Target, Immunity protein 63 domain-containing protein: MALEVSPELREILREPFGGGEGNPGFSFREIEFIIADRKLLLVGVAKISYQGSDETWRIPLSFEEEDYRAALASSPRPALEWFAMVVRENVIEWWHTRRLEPNMPFPARRLA

Starting nanobody, numbered sequentially along the chain: EVQLVESGGGLVQAGGSLRLSCVASGITDGLNYAAWYRQPPGNERDWVATILRDKLLYADSVKGRFTVSRDNAKNTLYLQMNSLEPEDTATYYCWDMNDVIWGQGTLVTVSS

Computed backbone of the complex, before any changes:
């Protein structure tokens, strides 16, 4: 049986986040998931709003099995919400550094 | 503007082979980060294979039977499909991760 990411996780991640105390606002427009080699690759397209300026970025993140287990179709809602929080924290951290973070298998790319 | 066009689909007997092509136009960085997905009739789109620059990833259901490759001179991504099974019947889509663009799909039908 193939491992599948919960469809509910996409709905949770589409909720806007950030926007407090020096952070931009973030919202995912698109999210794709690939599970292979005991890793989850998440490729997200996020709108980032900061100080009256909007940017759109494609942001790739990779998670090990001990983390992405919470994102699987069989996972209860609290586990999905925890994983969504992990994703959001990684995006915010990347924004502050603008560097290739350890969880990024290749660099973020500005689309607009 | 990036456009992706898949081709090479068709009707094939179980045990047969097909080679799909995905030709990109308007692309500036090549197909360094790209994937194949498939959508079986009446079902959701499933991930098949991914190329991440030098790394190749495959879904368990196709591992050992399908091979993804790239020809940068032709801006073309290939999917070589061997030992085809009726369960491989689907519309196959190419996805470019850099610009987050999907092709229109090419139908593969595997008869028993």
């Amino acid at each position: 049986m193939a491992l599948e990411v919960s469809p509910e996780l996409r709905e949770i991640l589409r909720e806007p986040f950030g926007g407090g105390e020096g952070n931009p606002g973030f919202s995912f427009r698109e999210i794709e998931f690939i599970i292979a080699d005991r890793k989850l690759l998440l490729v997200g397209v996020a709108k980032i709003s900061y100080q009256g300026s909007d940017e759109t970025w494609r942001i790739p993140l990779s998670f090990e099995e001990e983390d992405y287990r919470a994102a699987l179709a069989s996972s209860p809602r609290p586990a999905l919400e925890w994983f969504a929080m992990v994703v959001r924290e990684n995006v915010i951290e990347w924004w502050h550094t603008r560097r290739l973070e350890p969880n990024m298998p290749f660099p973020a790319r500005r689309l607009a | 503007e990036v456009q992706l066009v898949e081709s090479g689909g068709g009707l094939v007997q179980a045990g047969g082979s097909l080679r799909l092509s995905c030709v990109a136009s308007g692309i500036t960085d090549g197909l360094n980060y790209a994937a194949w997905y498939r959508q079986p009739p009446g079902n959701e789109r499933d991930w098949v294979a991914t190329i991440l620059r030098d790394k190749l990833l495959y879904a368990d259901s196709v591992k050992g039977r399908f091979t993804v490759s790239r020809d940068n001179a032709k801006n073309t991504l290939y999917l070589q499909m061997n030992s085809l099974e009726p369960e491989d019947t689907a519309t196959y889509y190419c996805w470019d991760m850099n610009d987050v663009i999907w092709g229109q799909g090419t139908l593969v039908t595997v008869s028993s």

All structures and outcomes below are a model's predictions, plausible but not checked by experiment.

## Step 1: L57S

L57S was likely a large setback relative to the starting design. In CDR2, L57 had rested against target A36 and D37, and with serine the model found no reliable binding position. Losing that nonpolar contact may have been more than the starting interface could tolerate.

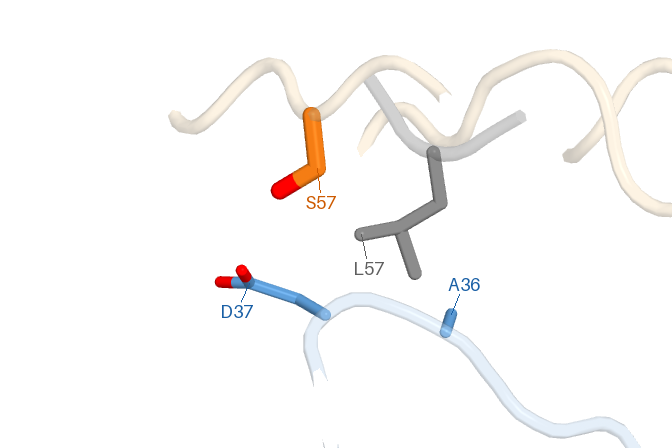
L57S beside target A36 and D37, with the old side chain gray, the new one orange and target residues blue. Throughout, dashed lines are the polar contacts of just the one model drawn; the discussion ignores those that don't recur across predictions.

## Step 2: N32D and V100A

Following N32D and V100A, the complex showed impaired predicted binding. Binder N32, in CDR1, had no steady contact, while V100, in CDR3, had lain against target V45 and R58. The variant could not be placed confidently. Shrinking the valine was the likelier cause, though this step did not separate the mutations.

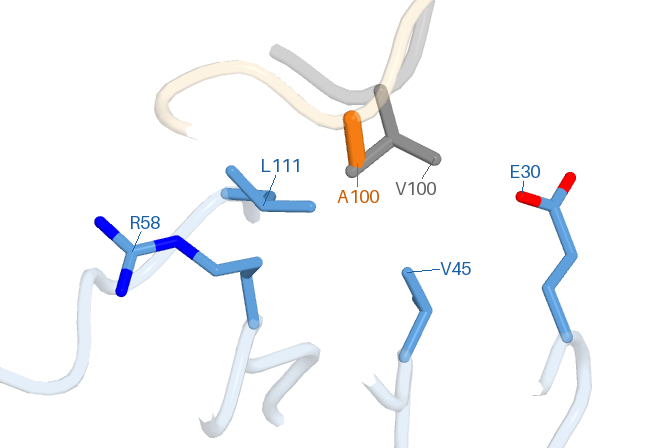
V100A with target E30, V45, R58 and L111.

## Step 3: D29Y

D29Y was scored, and the computed verdict was a large loss. D29, in CDR1, had formed a salt bridge with target R109. Tyrosine is bulky and uncharged, so it could not replace that pairing, which may explain why no convincing complex emerged.

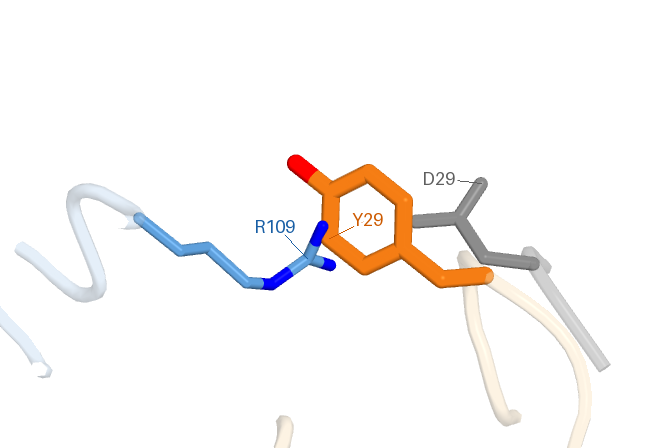
D29Y near target R109, with the variant overlaid on the earlier design's pose.

## Step 4: D99E

With D99E in place, the target was predicted to be engaged far worse than by the incumbent. D99, in CDR3, had also made a salt bridge with target R109. Glutamate kept the charge but added a methylene, and the docking became uncertain, suggesting that reach mattered as well as charge.

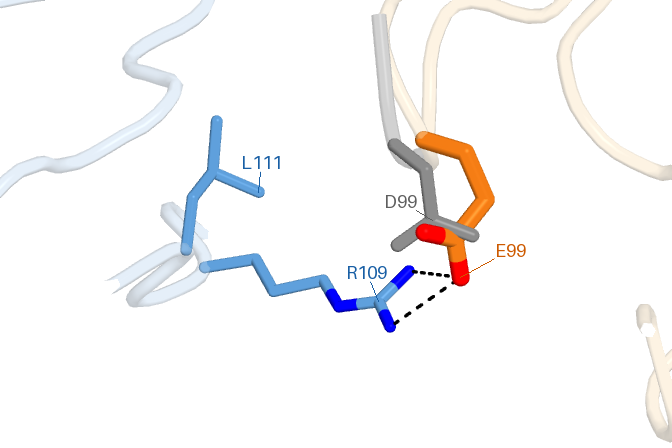
D99E with target R109 and L111.

## Step 5: Y58L

Variant Y58L, scored against the target, showed a large loss in predicted affinity. Binder Y58, in CDR2, had only grazed target A36, yet the leucine variant had no dependable placement. So slight a contact did not explain the result.

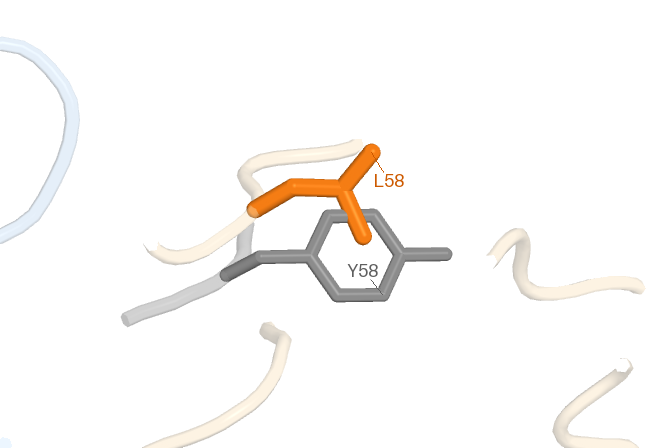
Y58L, with no target residue close enough to be drawn.

## Step 6: T50A and V100I

When T50A and V100I were made, modelled binding went down sharply. T50, in CDR2, had just brushed target I34, and binder V100 had packed against target V45 and R58. The model could not settle on a complex. Either the smaller side chain at 50 or a poorly fitting isoleucine at 100 could have been responsible.

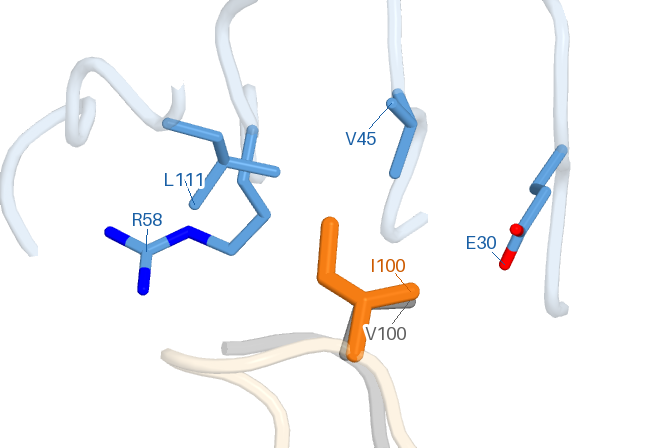
V100I with target E30, V45, R58 and L111, the variant overlaid on the earlier design's pose.

## Step 7: L57S and V100Y

L57S with V100Y was likely a large improvement, and this variant became the incumbent. Binder S57 exchanged leucine's packing for a hydrogen bond to target D37. Binder Y100 kept valine's contacts with target V45 and R58 and extended to E30 and V43. In the framework, Y37 gained contact with target E32 while W102 lost it.

Since L57S alone had fared badly, the comparison pointed to the tyrosine, whose broad ring probably covered the target's strands better. Whether serine helped alongside it remained unknown.

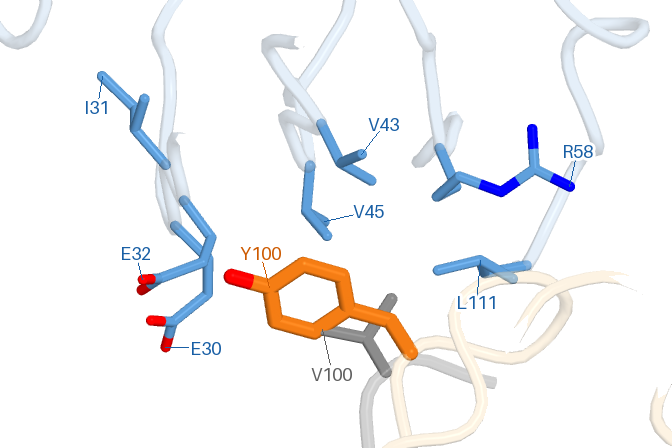
V100Y with target E30, I31, E32, V43, V45, R58 and L111.

## Step 8: D29E

Following D29E, the complex showed weaker predicted binding than the incumbent. The salt bridge to target R109 disappeared, and E29 found no steady partner. Binder S57 also lost its hydrogen bond to target D37, although binder W95 gained contact with target I34. As at binder position 99, the longer acid seemed a poor substitute for aspartate.

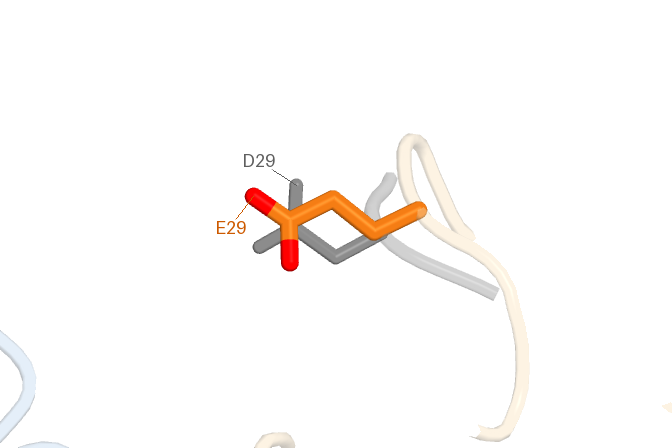
D29E, with the old binder overlaid on the new pose and no target residue close enough to be drawn.

## Step 9: N32D

N32D was scored alone, and the computed verdict was neutral, so it was not kept. Neither side chain touched the target steadily, though binder Y100 picked up contact with target E32. This suggested that V100A had caused the loss in step 2, albeit in a different background.

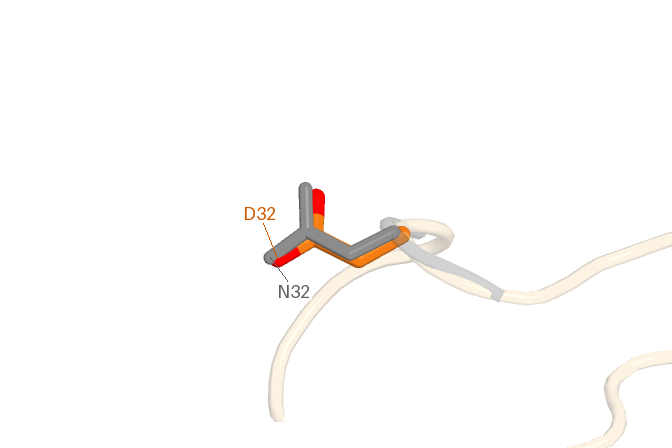
N32D, with no target residue near enough to be shown.

## Step 10: K55E

With K55E in place, the target was predicted to be engaged better than by the incumbent, and the mutation was carried forward. K55, in CDR2, had packed against target D37 and formed a salt bridge with it. E55 made no steady contact, and binder Y100 lost its packing on target R58. These changes did not explain the gain, but the salt bridge was apparently dispensable.

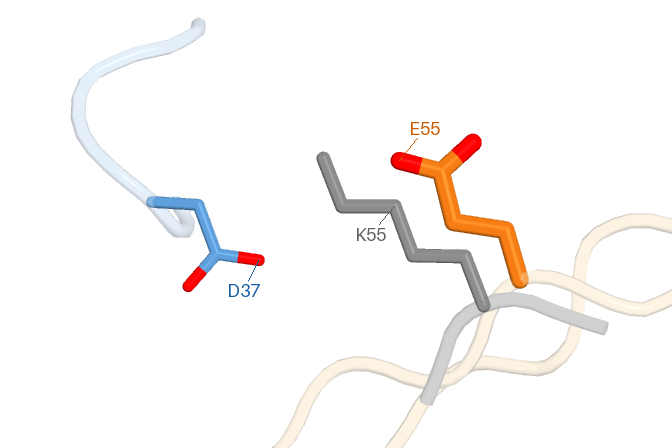
K55E with target D37.

## Step 11: N98K

Variant N98K showed a large loss in computed affinity. N98, in CDR3, had hydrogen-bonded to target R58 and met target R109 through packing and a backbone hydrogen bond. Lysine gave no trustworthy complex. It probably disrupted that close polar fit, and its positive charge would have been unwelcome between two arginines.

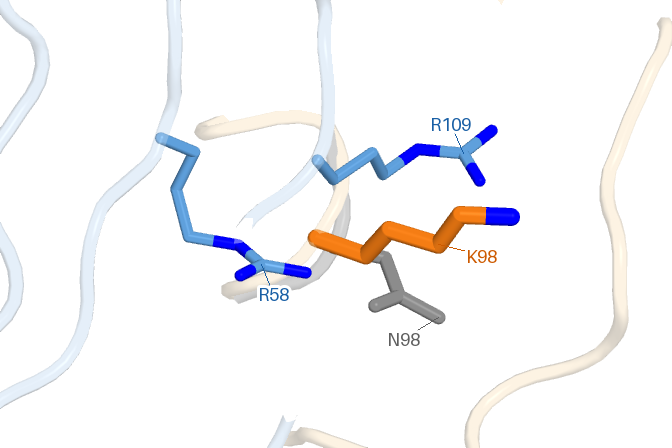
N98K with target R58 and R109, the variant overlaid on the earlier design's pose.

## Step 12: Y100A

When Y100A was made, expected binding fell steeply. The binder's ring had covered target E30, V43 and V45, and without it the model could not place the nanobody reliably. A methyl group presumably left that surface bare, in keeping with step 7.

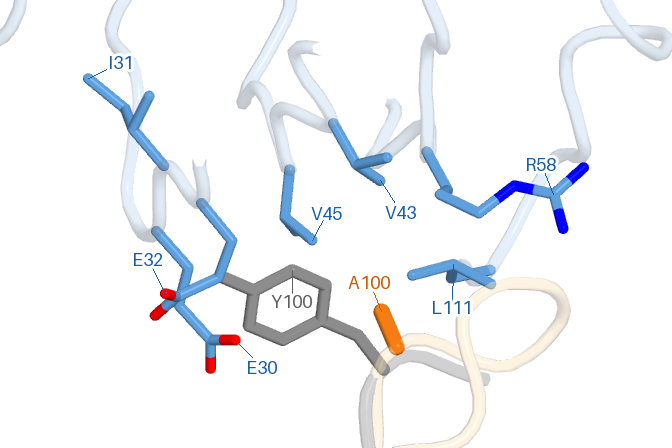
Y100A with target E30, I31, E32, V43, V45, R58 and L111.

## Step 13: W95V

W95V was likely a major setback. W95, in CDR3, had lain against target E32 and V43, whereas the valine variant had no well-defined binding position. Valine was probably too small to span these two strand residues as the indole ring had.

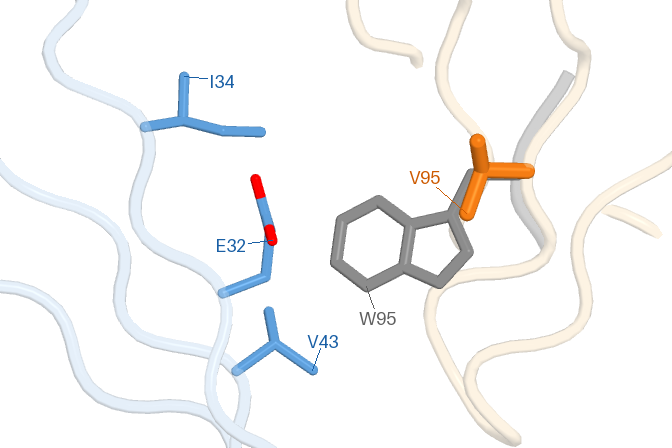
W95V with target E32, I34 and V43, the variant overlaid on the earlier design's pose.

## Step 14: T28I and S57R

Following T28I and S57R, the complex showed severely impaired predicted binding. T28, in CDR1, had hydrogen-bonded to target R109, and binder S57 to target D37. Both hydroxyls were removed, and the docking became unreliable despite arginine's potential to pair with an aspartate. Neither mutation could be blamed individually.

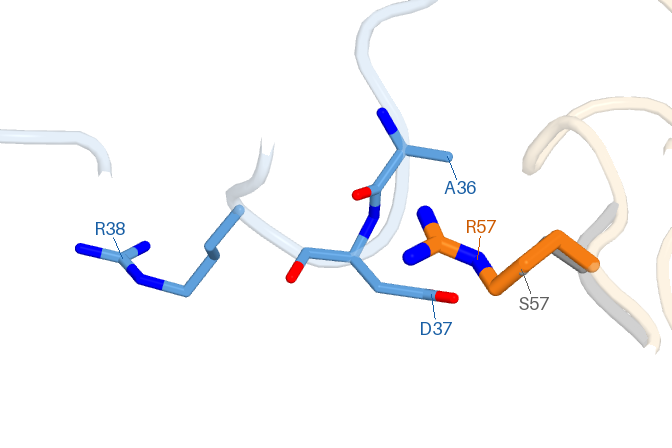
S57R with target A36, D37 and R38, the variant overlaid on the earlier design's pose.

## Step 15: N98Q

N98Q was scored, and the computed verdict was a heavy loss. Glutamine retained the amide of binder N98, which had engaged target R58 and R109, but no credible complex resulted. Because a longer neutral residue fared badly, as lysine had, the position seemed sensitive to length even without added charge.

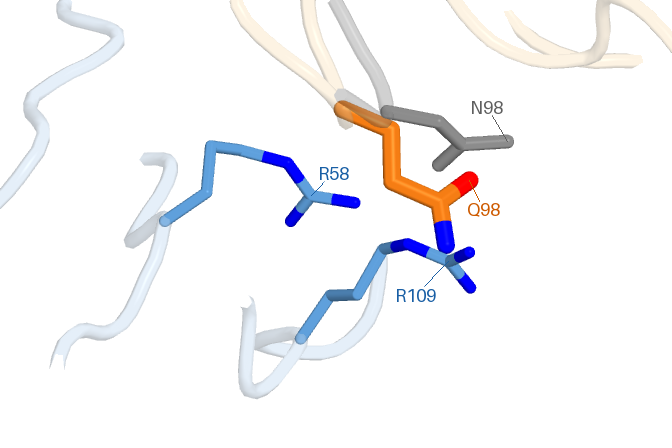
N98Q with target R58 and R109, the variant overlaid on the earlier design's pose.

## Step 16: T50I

With T50I in place, the modelled binder engaged the target better than the incumbent did, and the mutation was kept. Threonine had only skimmed target I34, whereas isoleucine packed against it. Replacing a hydroxyl with an ethyl group plausibly suited this nonpolar neighbour. Binder Y100 also regained contact with target R58, while binder L52 lost contact with target F106.

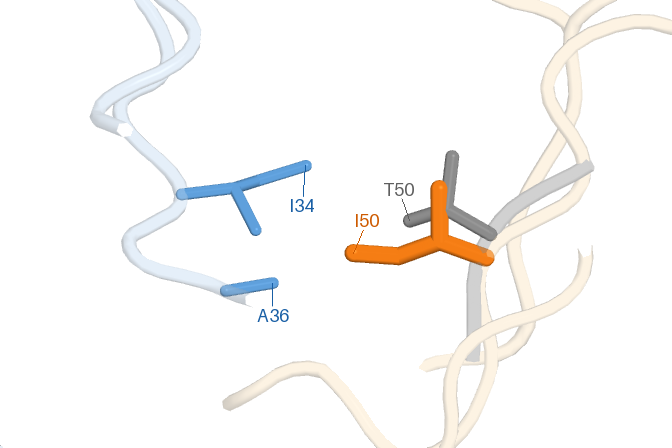
T50I with target I34 and A36.

## The resulting design

The best design carried T50I, K55E, L57S and V100Y. It was predicted to bind far better than the starting nanobody, with a confidently modelled interface.

Final sequence: EVQLVESGGGLVQAGGSLRLSCVASGITDGLNYAAWYRQPPGNERDWVAIILRDELSYADSVKGRFTVSRDNAKNTLYLQMNSLEPEDTATYYCWDMNDYIWGQGTLVTVSS

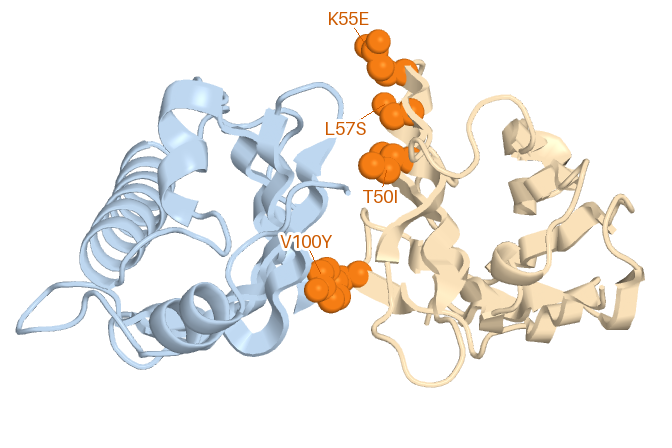
The whole final complex, with the target pale blue, the binder pale orange and side chains that differ from the start as orange spheres.

## What the target wanted from a binder

The predictions favored large aromatic side chains over the target's strands: binder Y100 across target E30, E32, V43, V45 and R58, and binder W95 on target E32 and V43. Nonpolar I50 suited target I34. Framework Y37, W47 and W102 also packed on these strands, but were never varied.

Around the target's arginines, the predictions favored short polar residues: binder D29 and D99 for salt bridges to target R109, and binder N98 for hydrogen bonds to target R58. Binder T28 and S57 supplied further hydrogen bonds, though their individual benefit was not established. At binder position 55, glutamate was preferred to lysine, for reasons the contacts left unclear.

The changes to avoid, according to the model, were shrinking binder residues 95 or 100, replacing binder Y58 with leucine, and lengthening binder residues 29, 98 or 99, even with the charge or amide preserved.